Shaping a nanobody to a bacterial isomerase

A surface that mixes charged side chains with oily ones poses a chemical problem: a binder must cover the oily parts while replacing the hydrogen bonds that polar groups lose when water leaves. The site considered here, on the loops and helices of 5-carboxymethyl-2-hydroxymuconate Delta-isomerase from Acinetobacter, was such a surface. Every structure and binding outcome below came from computational prediction, with nothing measured.

Target sequence: MPHIIVEQSANLKNIDAIDLLTELNHALFASGSVAHIDEIKSRLRIDDDFVIGSGNHHQAYIHVKIHLLSGRTFEQKQKISECVMQRLKQYKFFNADQLELQLCVELIEMDREFYIKTKLNLN

Starting nanobody sequence: QVQLQESGGGLVEAGGSLRLSCLGSGLISGLSIVGWFRQAPGKEREFVASILSTGGRTNYADSVKGRFTISRDNAKNTVYLQMSSLKPEDTAVYYCAGSRGFEDPVWGQGTQVTVSS

Structure prediction before any mutation:
Amino acid sequence: MPHIIVEQSANLKNIDAIDLLTELNHALFASGSVAHIDEIKSRLRIDDDFVIGSGNHHQAYIHVKIHLLSGRTFEQKQKISECVMQRLKQYKFFNADQLELQLCVELIEMDREFYIKTKLNLN
Amino acid sequence: QVQLQESGGGLVEAGGSLRLSCLGSGLISGLSIVGWFRQAPGKEREFVASILSTGGRTNYADSVKGRFTISRDNAKNTVYLQMSSLKPEDTAVYYCAGSRGFEDPVWGQGTQVTVSS
């Protein structure tokens, strides 16, 4: 049951969060590791307080954390990370400021025995 | 494809105010982000302000914070840049631009703003 957590530095402006997250969900789904796209839940967090190195203000980051249940092979996990990174690289940042952007994708395994999910219909 | 047209530029004295308009030929609401950029002679184009179509979140360059306000009127298919406390360094051609995140931006042709000392 994948979760995508995107954290970005606040100086990286003009991100359409819904569009970005939707496309990252599709990239993860296209890697072939999830039976239904509806299992993928994603969110974006903006880090208002951040420092990169010595804090020169010409650098920014996007850090994508992908949380997956354990049990996939090394090759499957590598494919997931690569598919998500390739889609992230295609985002057209609407900003003329001269920023050096670091794109980071990290895959984190969740223990299957400590993860519980259910559905509830709210009327 | 949406085409963007700026208007409202002109000559204004320092400390004055001016409102720029960006009118779309198609629905501006189809662009997830619309913004203003400016380019002074001999300089690179720089970001001024932007507004998201959903939620209306705005962003400003530090050099214009507190002096400029971006707004959107979807009924008029127009994005505005209200400029106040203008300075000679605000002199530039002002461009409206819009984007959907994974597509290249569309640009207007620009409107000249000249701030006299």
């Amino acid at each position: 049951m994948p979760h995508i957590i995107v954290e970005q530095s606040a100086n990286l402006k003009n991100i359409d969060a819904i569009d970005l997250l939707t496309e990252l969900n599709h990239a993860l789904f296209a890697s072939g590791s999830v039976a239904h796209i509806d299992e993928i839940k994603s969110r974006l967090r903006i880090d208002d307080d951040f420092v990169i190195g010595s804090g020169n203000h010409h650098q920014a980051y996007i850090h994508v954390k992908i949380h997956l249940l354990s049990g996939r092979t090394f090759e499957q996990k590598q494919k997931i990370s690569e598919c998500v990174m390739q889609r992230l690289k295609q985002y057209k940042f609407f900003n003329a400021d001269q920023l050096e952007l670091q794109l980071c994708v990290e895959l984190i395994e969740m223990d299957r025995e400590f993860y519980i999910k259910t559905k509830l219909n709210l009327n | 494809q949406v085409q963007l047209q700026e208007s409202g530029g002109g000559l204004v004295e320092a400390g004055g105010s001016l409102r720029l308009s960006c009118l779309g030929s198609g629905l501006i609401s189809g662009l997830s982000i619309v913004g203003w950029f400016r380019q002074a002679p001999g300089k690179e184009r720089e970001f001024v302000a932007s507004i998201l179509s959903t939620g209306g979140r705005t962003n400003y360059a530090d050099s214009v914070k507190g002096r400029f306000t971006i707004s959107r009127d979807n009924a008029k298919n127009t994005v505005y840049l209200q400029m106040s406390s203008l300075k000679p360094e605000d002199t530039a051609v002002y461009y409206c631009a819009g984007s959907r995140g994974f597509e290249d931006p569309v640009w207007g042709q620009g409107t000249q703003v000249t701030v006299s000392s």

Residues are numbered sequentially along each chain, without an antibody numbering scheme. All mutations were in the nanobody, and each mutant was built on and compared with the baseline, the best design up to that point.

Mutant 1. L52→I and S53→K changed CDR2, where L52 grazed target I15 and S53 had no lasting contact. Together they produced a gain in predicted binding and entered the baseline. I52 lay against target N14 and D16, while K53 brushed D16. A better-fitting branch or a positive charge near the aspartate could have been responsible.

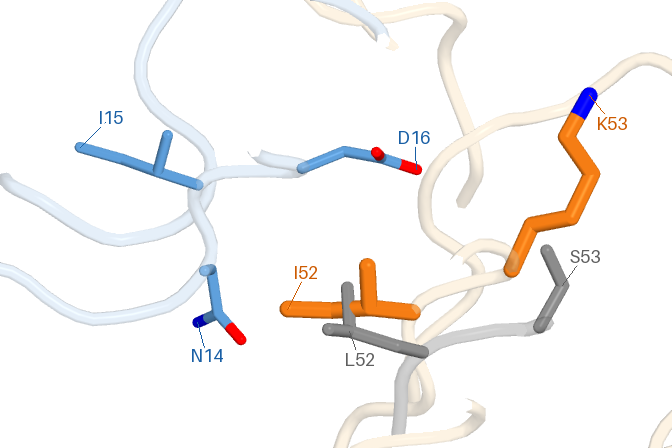
L52→I and S53→K beside target N14, I15 and D16, with old side chains gray, new ones orange and target residues blue. Only one of the repeated predictions is pictured each time, with dashes for its possible hydrogen bonds; the discussion ignores those that don't recur across predictions.

Mutant 2. A97→L and E103→S changed CDR3, where A97 rested against target F94 and E103 skimmed target K92. The prediction placed this mutant far below the baseline. No reliable complex emerged. Leucine may have crowded the phenylalanine, although the loss of a negative charge near K92 could also have mattered.

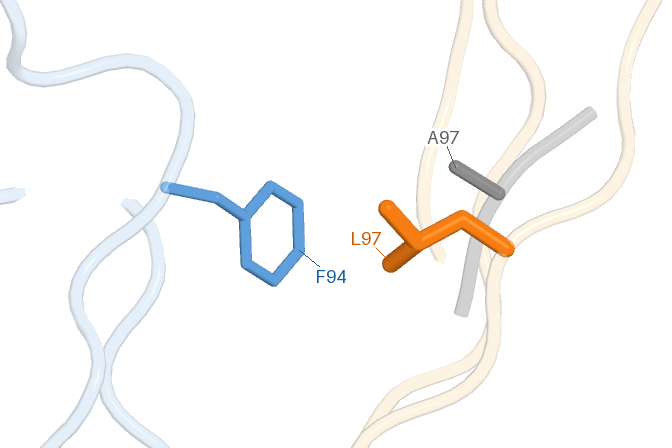
A97→L beside target F94.

Mutant 3. F102→L replaced a CDR3 ring that touched target D19, L20, E23, R87, Q90 and Y91. Predicted affinity went up, and the mutation was kept. Leucine retained all but D19 and L20, while backbone-involving hydrogen bonds appeared from binder G101 to target D19 and from binder R57 to target I15. The smaller side chain probably let the loop settle better despite touching less.

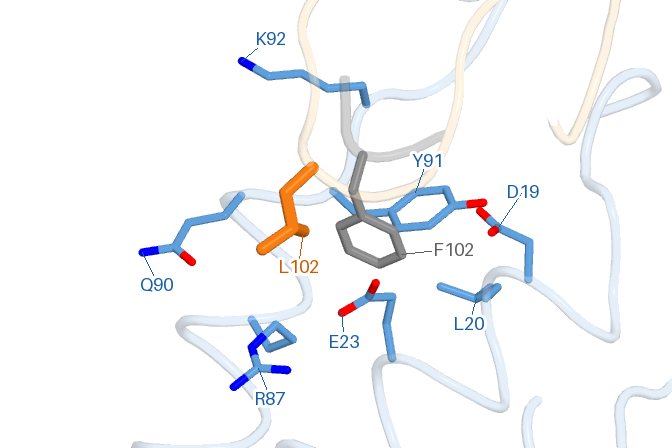
F102→L among target D19, L20, E23, R87, Q90, Y91 and K92.

Mutant 4. I33→M altered a CDR1 residue nestled against target N14 and F94. If made, this mutation would be expected to compromise binding severely. The model found no convincing placement for the nanobody. Methionine is longer and more flexible than isoleucine, which suggested that this spot needed a compact, branched shape as well as hydrophobicity.

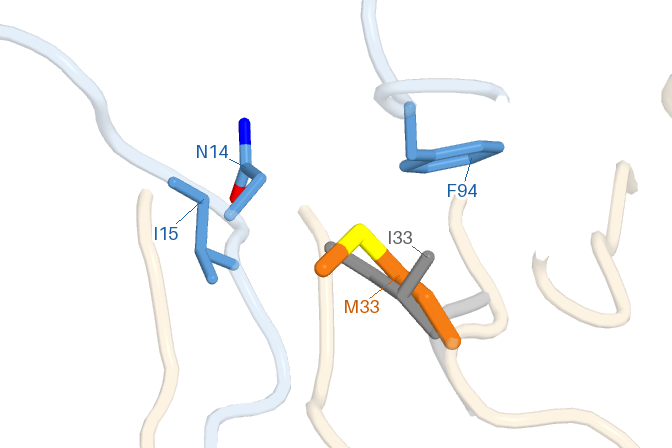
I33→M near target N14, I15 and F94.

Mutant 5. I33→V shortened that same neighbor of target N14 and F94, and S99→N changed a CDR3 serine that lightly touched target K92 and F94. The pair brought a predicted gain in binding and was carried forward. Valine preserved both contacts, and N99 hydrogen-bonded to the K92 backbone. The longer reach of the amide was a plausible cause, though valine may have contributed.

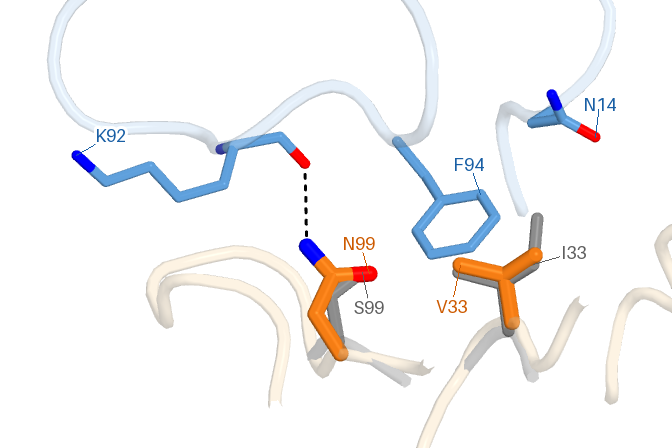
I33→V and S99→N with target N14, K92 and F94.

Mutant 6. G101→Y, L102→E and D104→W remodeled CDR3. The G101 backbone had bonded to target D19 and K92, L102 had touched target E23, R87, Q90 and Y91, and D104 had formed a salt bridge with K92. The computed ranking put this mutant well beneath the baseline. It had no dependable bound structure. The deleted salt bridge, the added bulk and an acid near E23 were all possible causes.

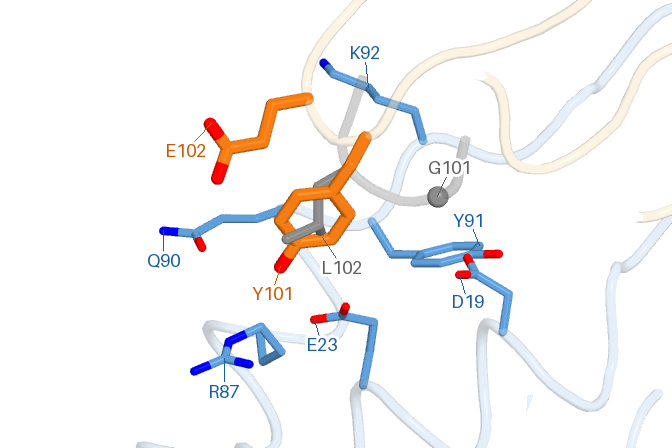
L102→E and G101→Y near target D19, E23, R87, Q90, Y91 and K92.

Mutant 7. L102→Y put a phenol in place of the leucine lying against target E23, R87, Q90 and Y91. Predicted affinity fell sharply. Tyrosine kept the other contacts but lost Y91, while binder N99 came to rest on target F94. Like the original phenylalanine, the rigid ring seemed to fit less well than leucine, and its hydroxyl found no steady partner on the target.

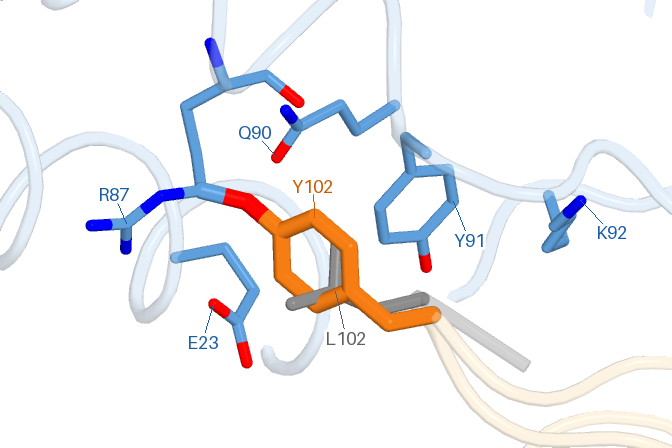
L102→Y among target E23, R87, Q90, Y91 and K92.

Mutant 8. T54→S in CDR2 came with G101→L and E103→D in CDR3. T54 had hydrogen-bonded to target D16 and touched I18, the G101 backbone had bonded to target D19 and K92, and E103 had skimmed K92. These mutations would be expected to improve binding, and all three joined the baseline. S54 and D103 behaved like their predecessors. L101 gave up the D19 bond but kept the K92 bond and covered target D19, L20, E23 and Y91. Binder S32 traded its packing against the two aspartates for a hydrogen bond to D19, while binder K53 gained a salt bridge to D19 and a backbone bond to D16. Leucine probably filled space that glycine left empty, but its share was not isolated.

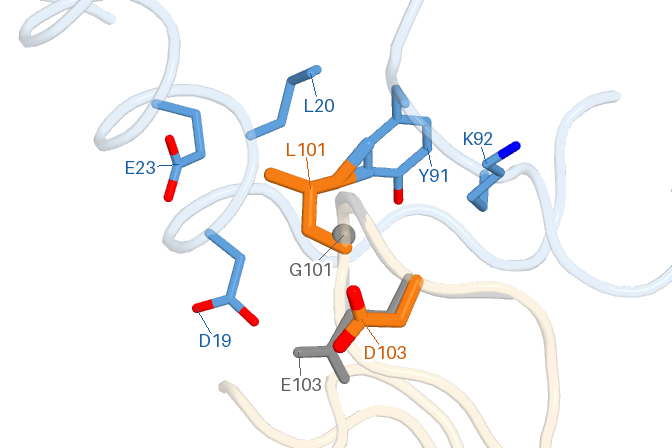
G101→L and E103→D with target D19, L20, E23, Y91 and K92.

Mutant 9. V34→W enlarged a CDR1 residue that grazed target F94, and G55→S changed a CDR2 glycine with no regular target contact. They produced a large loss in predicted binding. Neither gained a contact, but binder S32 exchanged its hydrogen bond to target D19 for packing, and framework F37 and F47 lost target N95. The damage looked indirect, perhaps from distorted loops.

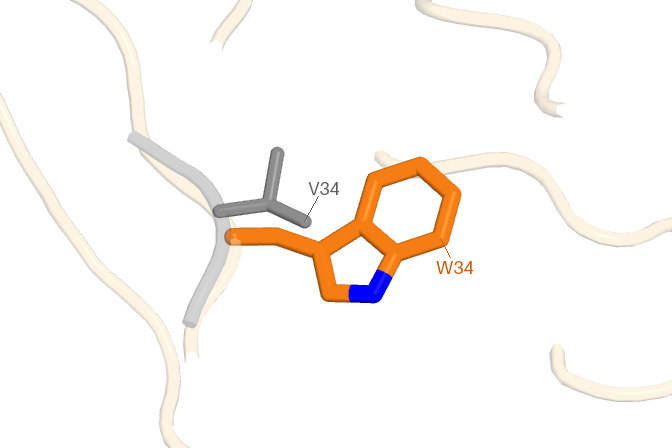
V34→W, with no target residue close enough to draw.

Mutant 10. G30→S, at a CDR1 position clear of the target, was combined with V34→W, at the fringe of target F94, and G55→S, also out of contact. The prediction set this mutant far below the baseline. Binder I52, K53 and N59 lost interactions with target I15, D16 and K13, respectively. Tryptophan may have strained the fold, or the glycines may have allowed turns that serine disfavors.

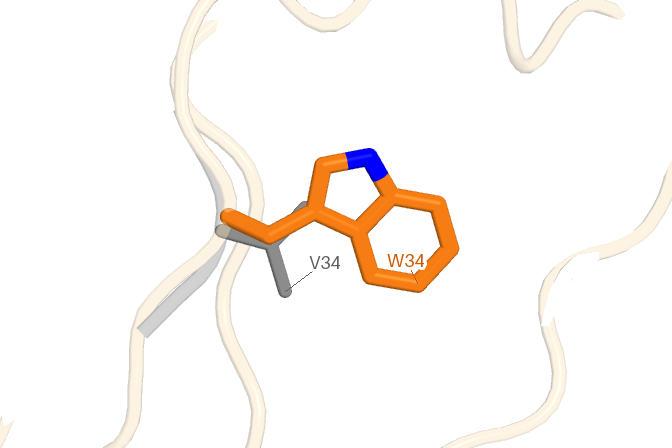
V34→W, shown without target residues because none lay near enough.

Mutant 11. S32→D and N99→L replaced hydrogen-bonding residues, S32 in CDR1 having bonded to target D19 and N99 to the target K92 backbone. Expected affinity dropped steeply. The complex could not be modeled with confidence. Aspartate would probably repel D19, and a leucine side chain cannot hydrogen-bond, so either might have sufficed.

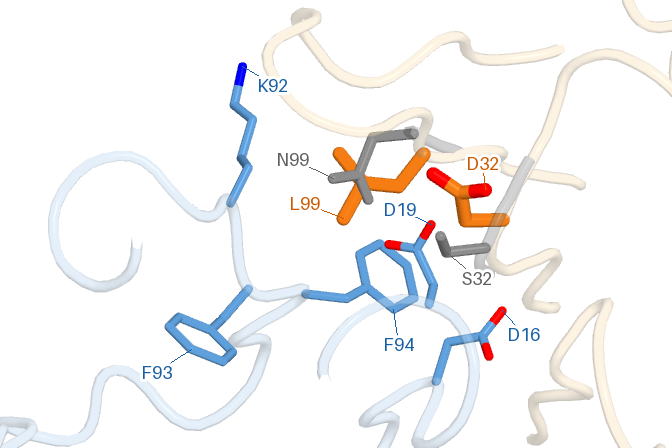
N99→L and S32→D near target D16, D19, K92, F93 and F94.

Mutant 12. V34→W and G35→R changed CDR1 residues that only brushed target F94, while R57→Y replaced a CDR2 arginine bonded to the target I15 backbone. If made, they would be predicted to weaken binding greatly. No trustworthy arrangement was found. Large side chains at 34 and 35 may have been hard to house, and tyrosine may have missed the backbone bond.

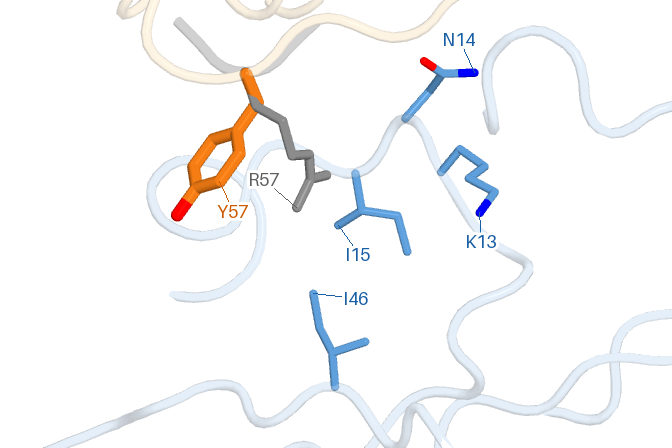
R57→Y near target K13, N14, I15 and I46, with the mutant laid onto the baseline's pose.

Mutant 13. R57→I replaced the same partner of the target I15 backbone, and A97→L enlarged the alanine against target F94. Introduced into the baseline, they caused a large predicted loss of binding. The binding mode became uncertain. Isoleucine cannot donate a side-chain hydrogen bond, and A97→L had also featured in mutant 2, so both remained suspects.

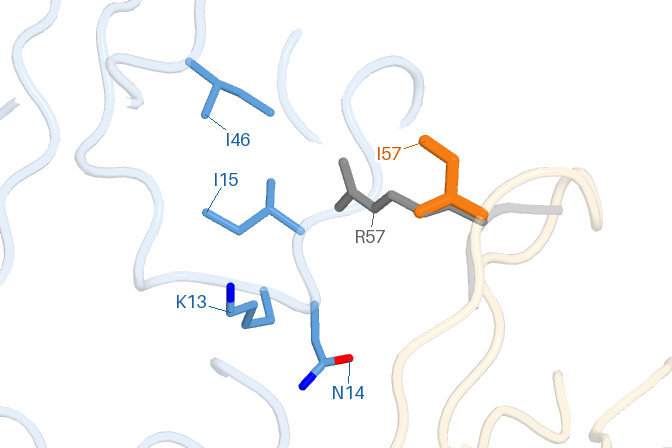
R57→I near target K13, N14, I15 and I46, with the mutant overlaid on the baseline's pose.

Mutant 14. S32→R and R57→K altered the residues bonded to target D19 and the target I15 backbone, respectively. The calculation ranked this mutant far beneath the baseline. It yielded no credible complex. Arginine complemented the nearby aspartates in charge but may have been too large, while lysine may have lacked the hydrogen-bonding geometry needed at 57.

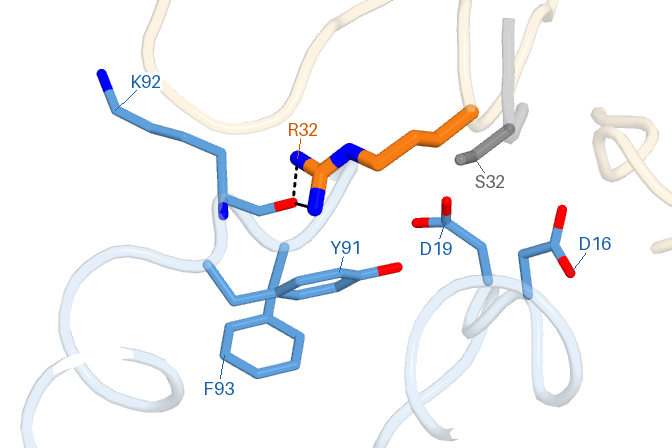
S32→R near target D16, D19, Y91, K92 and F93.

Mutant 15. L31→F changed a CDR1 leucine with no persistent target contact. Predicted affinity went down markedly. Phenylalanine also stayed clear of the target, and the only addition was binder N99 touching target F94. The contacts did not explain the loss, though a shift in loop shape was possible.

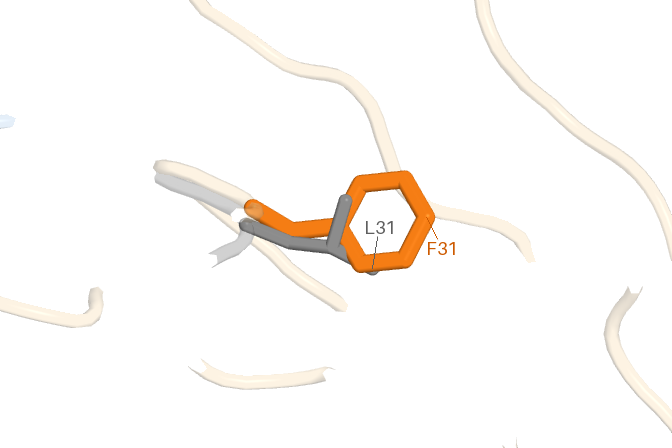
L31→F, with no target residue in drawing range.

Mutant 16. S54→I replaced the serine that bonded to target D16 and touched I18, and L101→E replaced the leucine covering target D19, L20, E23 and Y91. Binding would be expected to suffer badly from this pair. No well-defined complex resulted. Isoleucine lacks the hydroxyl shared by serine and threonine, and glutamate probably faced repulsion from D19 and E23.

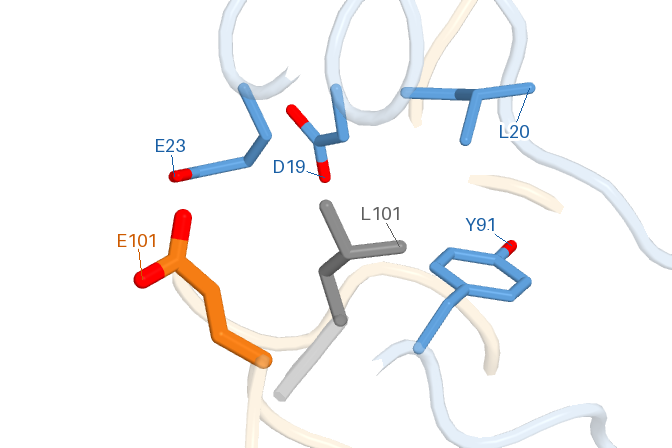
L101→E near target D19, L20, E23 and Y91, with the mutant superposed on the baseline's pose.

Mutant 17. L102→F restored the starting residue where leucine now touched only target Q90 and Y91. It produced a loss in predicted binding. Phenylalanine kept those contacts and added target E23 and R87. As in mutant 3, wider contact did not mean a better design, probably because the ring was harder to accommodate.

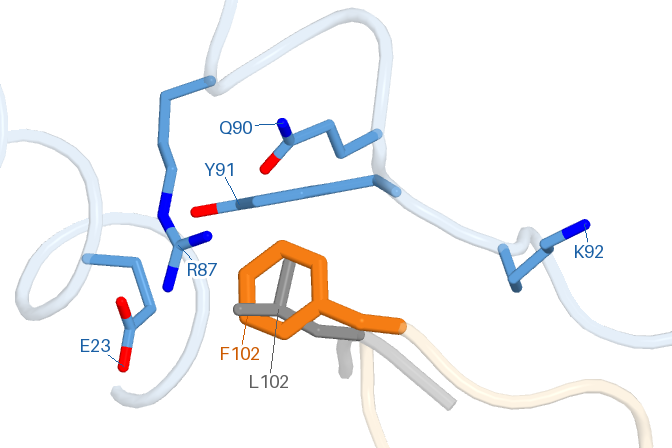
L102→F among target E23, R87, Q90, Y91 and K92.

Mutant 18. S32→F exchanged the serine bonded to target D19 for an aromatic ring. The prediction placed it far below the baseline. The nanobody had no reliable docking position. This lone mutation, consistent with the aspartate and arginine mutants, suggested that only a small, neutral hydrogen-bond donor fitted beside D19.

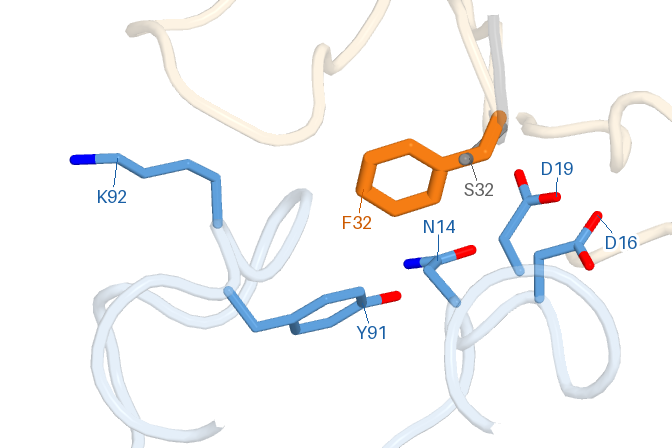
S32→F near target N14, D16, D19, Y91 and K92, with the mutant laid onto the baseline's pose.

Mutant 19. D103→Y replaced a CDR3 aspartate in glancing contact with target K92. Computed affinity declined sharply. Tyrosine touched K92 just as lightly, and binder N99 leaned onto target K92 and F94. The contacts offered little explanation, but the negative charge may have attracted the lysine or helped shape the loop.

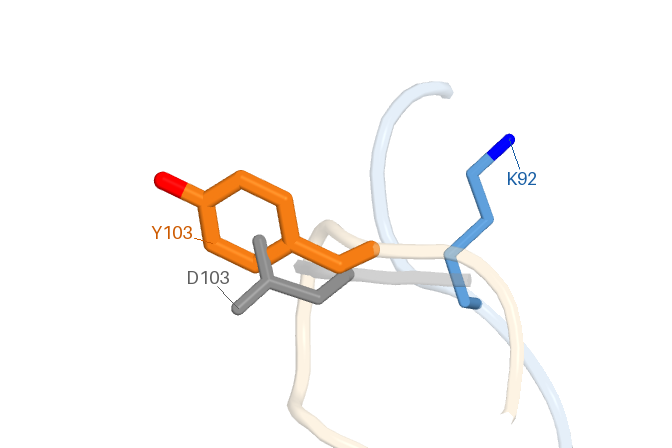
D103→Y beside target K92.

The best design was mutant 8, which carried I33→V, L52→I, S53→K, T54→S, S99→N, G101→L, F102→L and E103→D. It was predicted to bind far better than the starting nanobody, with a confidently modeled interface.

Final nanobody sequence: QVQLQESGGGLVEAGGSLRLSCLGSGLISGLSVVGWFRQAPGKEREFVASIIKSGGRTNYADSVKGRFTISRDNAKNTVYLQMSSLKPEDTAVYYCAGNRLLDDPVWGQGTQVTVSS

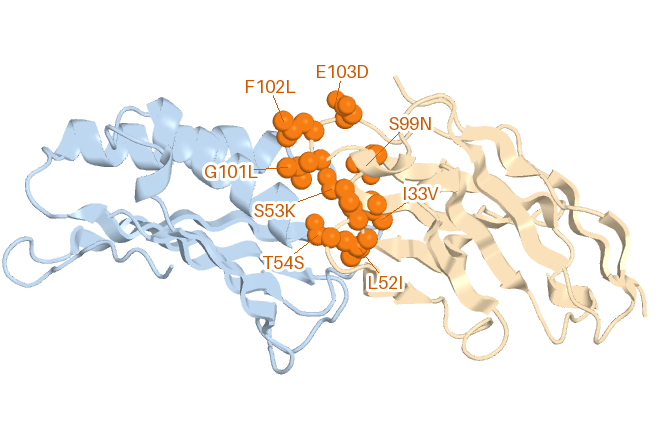
The whole final complex, with the target pale blue, the nanobody pale orange and side chains that differ from the start as orange spheres.

Along target K13 to D19, the predictions favored polar partners from the binder: small hydroxyls at 32 and 54 and lysine at 53 for the aspartates, S50 and N59 for N14, and R57 for the I15 backbone, with I52 lying alongside. Around target F94, they favored compact V33 and A97, with framework F37 and F47 covering the F94 and N95 stretch. Target K92 was held by N99, the backbone of 101 and the D104 salt bridge, with an acid nearby at 103. The helical patch around target L20, Q90 and Y91 was best served by leucines at 101 and 102.

The clearest things to avoid, judging from single mutations, were aromatic rings at binder 31, 32, 102 and 103 and methionine at 33. Combined mutations pointed less firmly against acids facing target D19 or E23, extra bulk at 34 or 97, and replacing R57. Overall, the predictions favored closely fitting aliphatic side chains and preserved hydrogen bonds over larger residues that merely touched more of the target.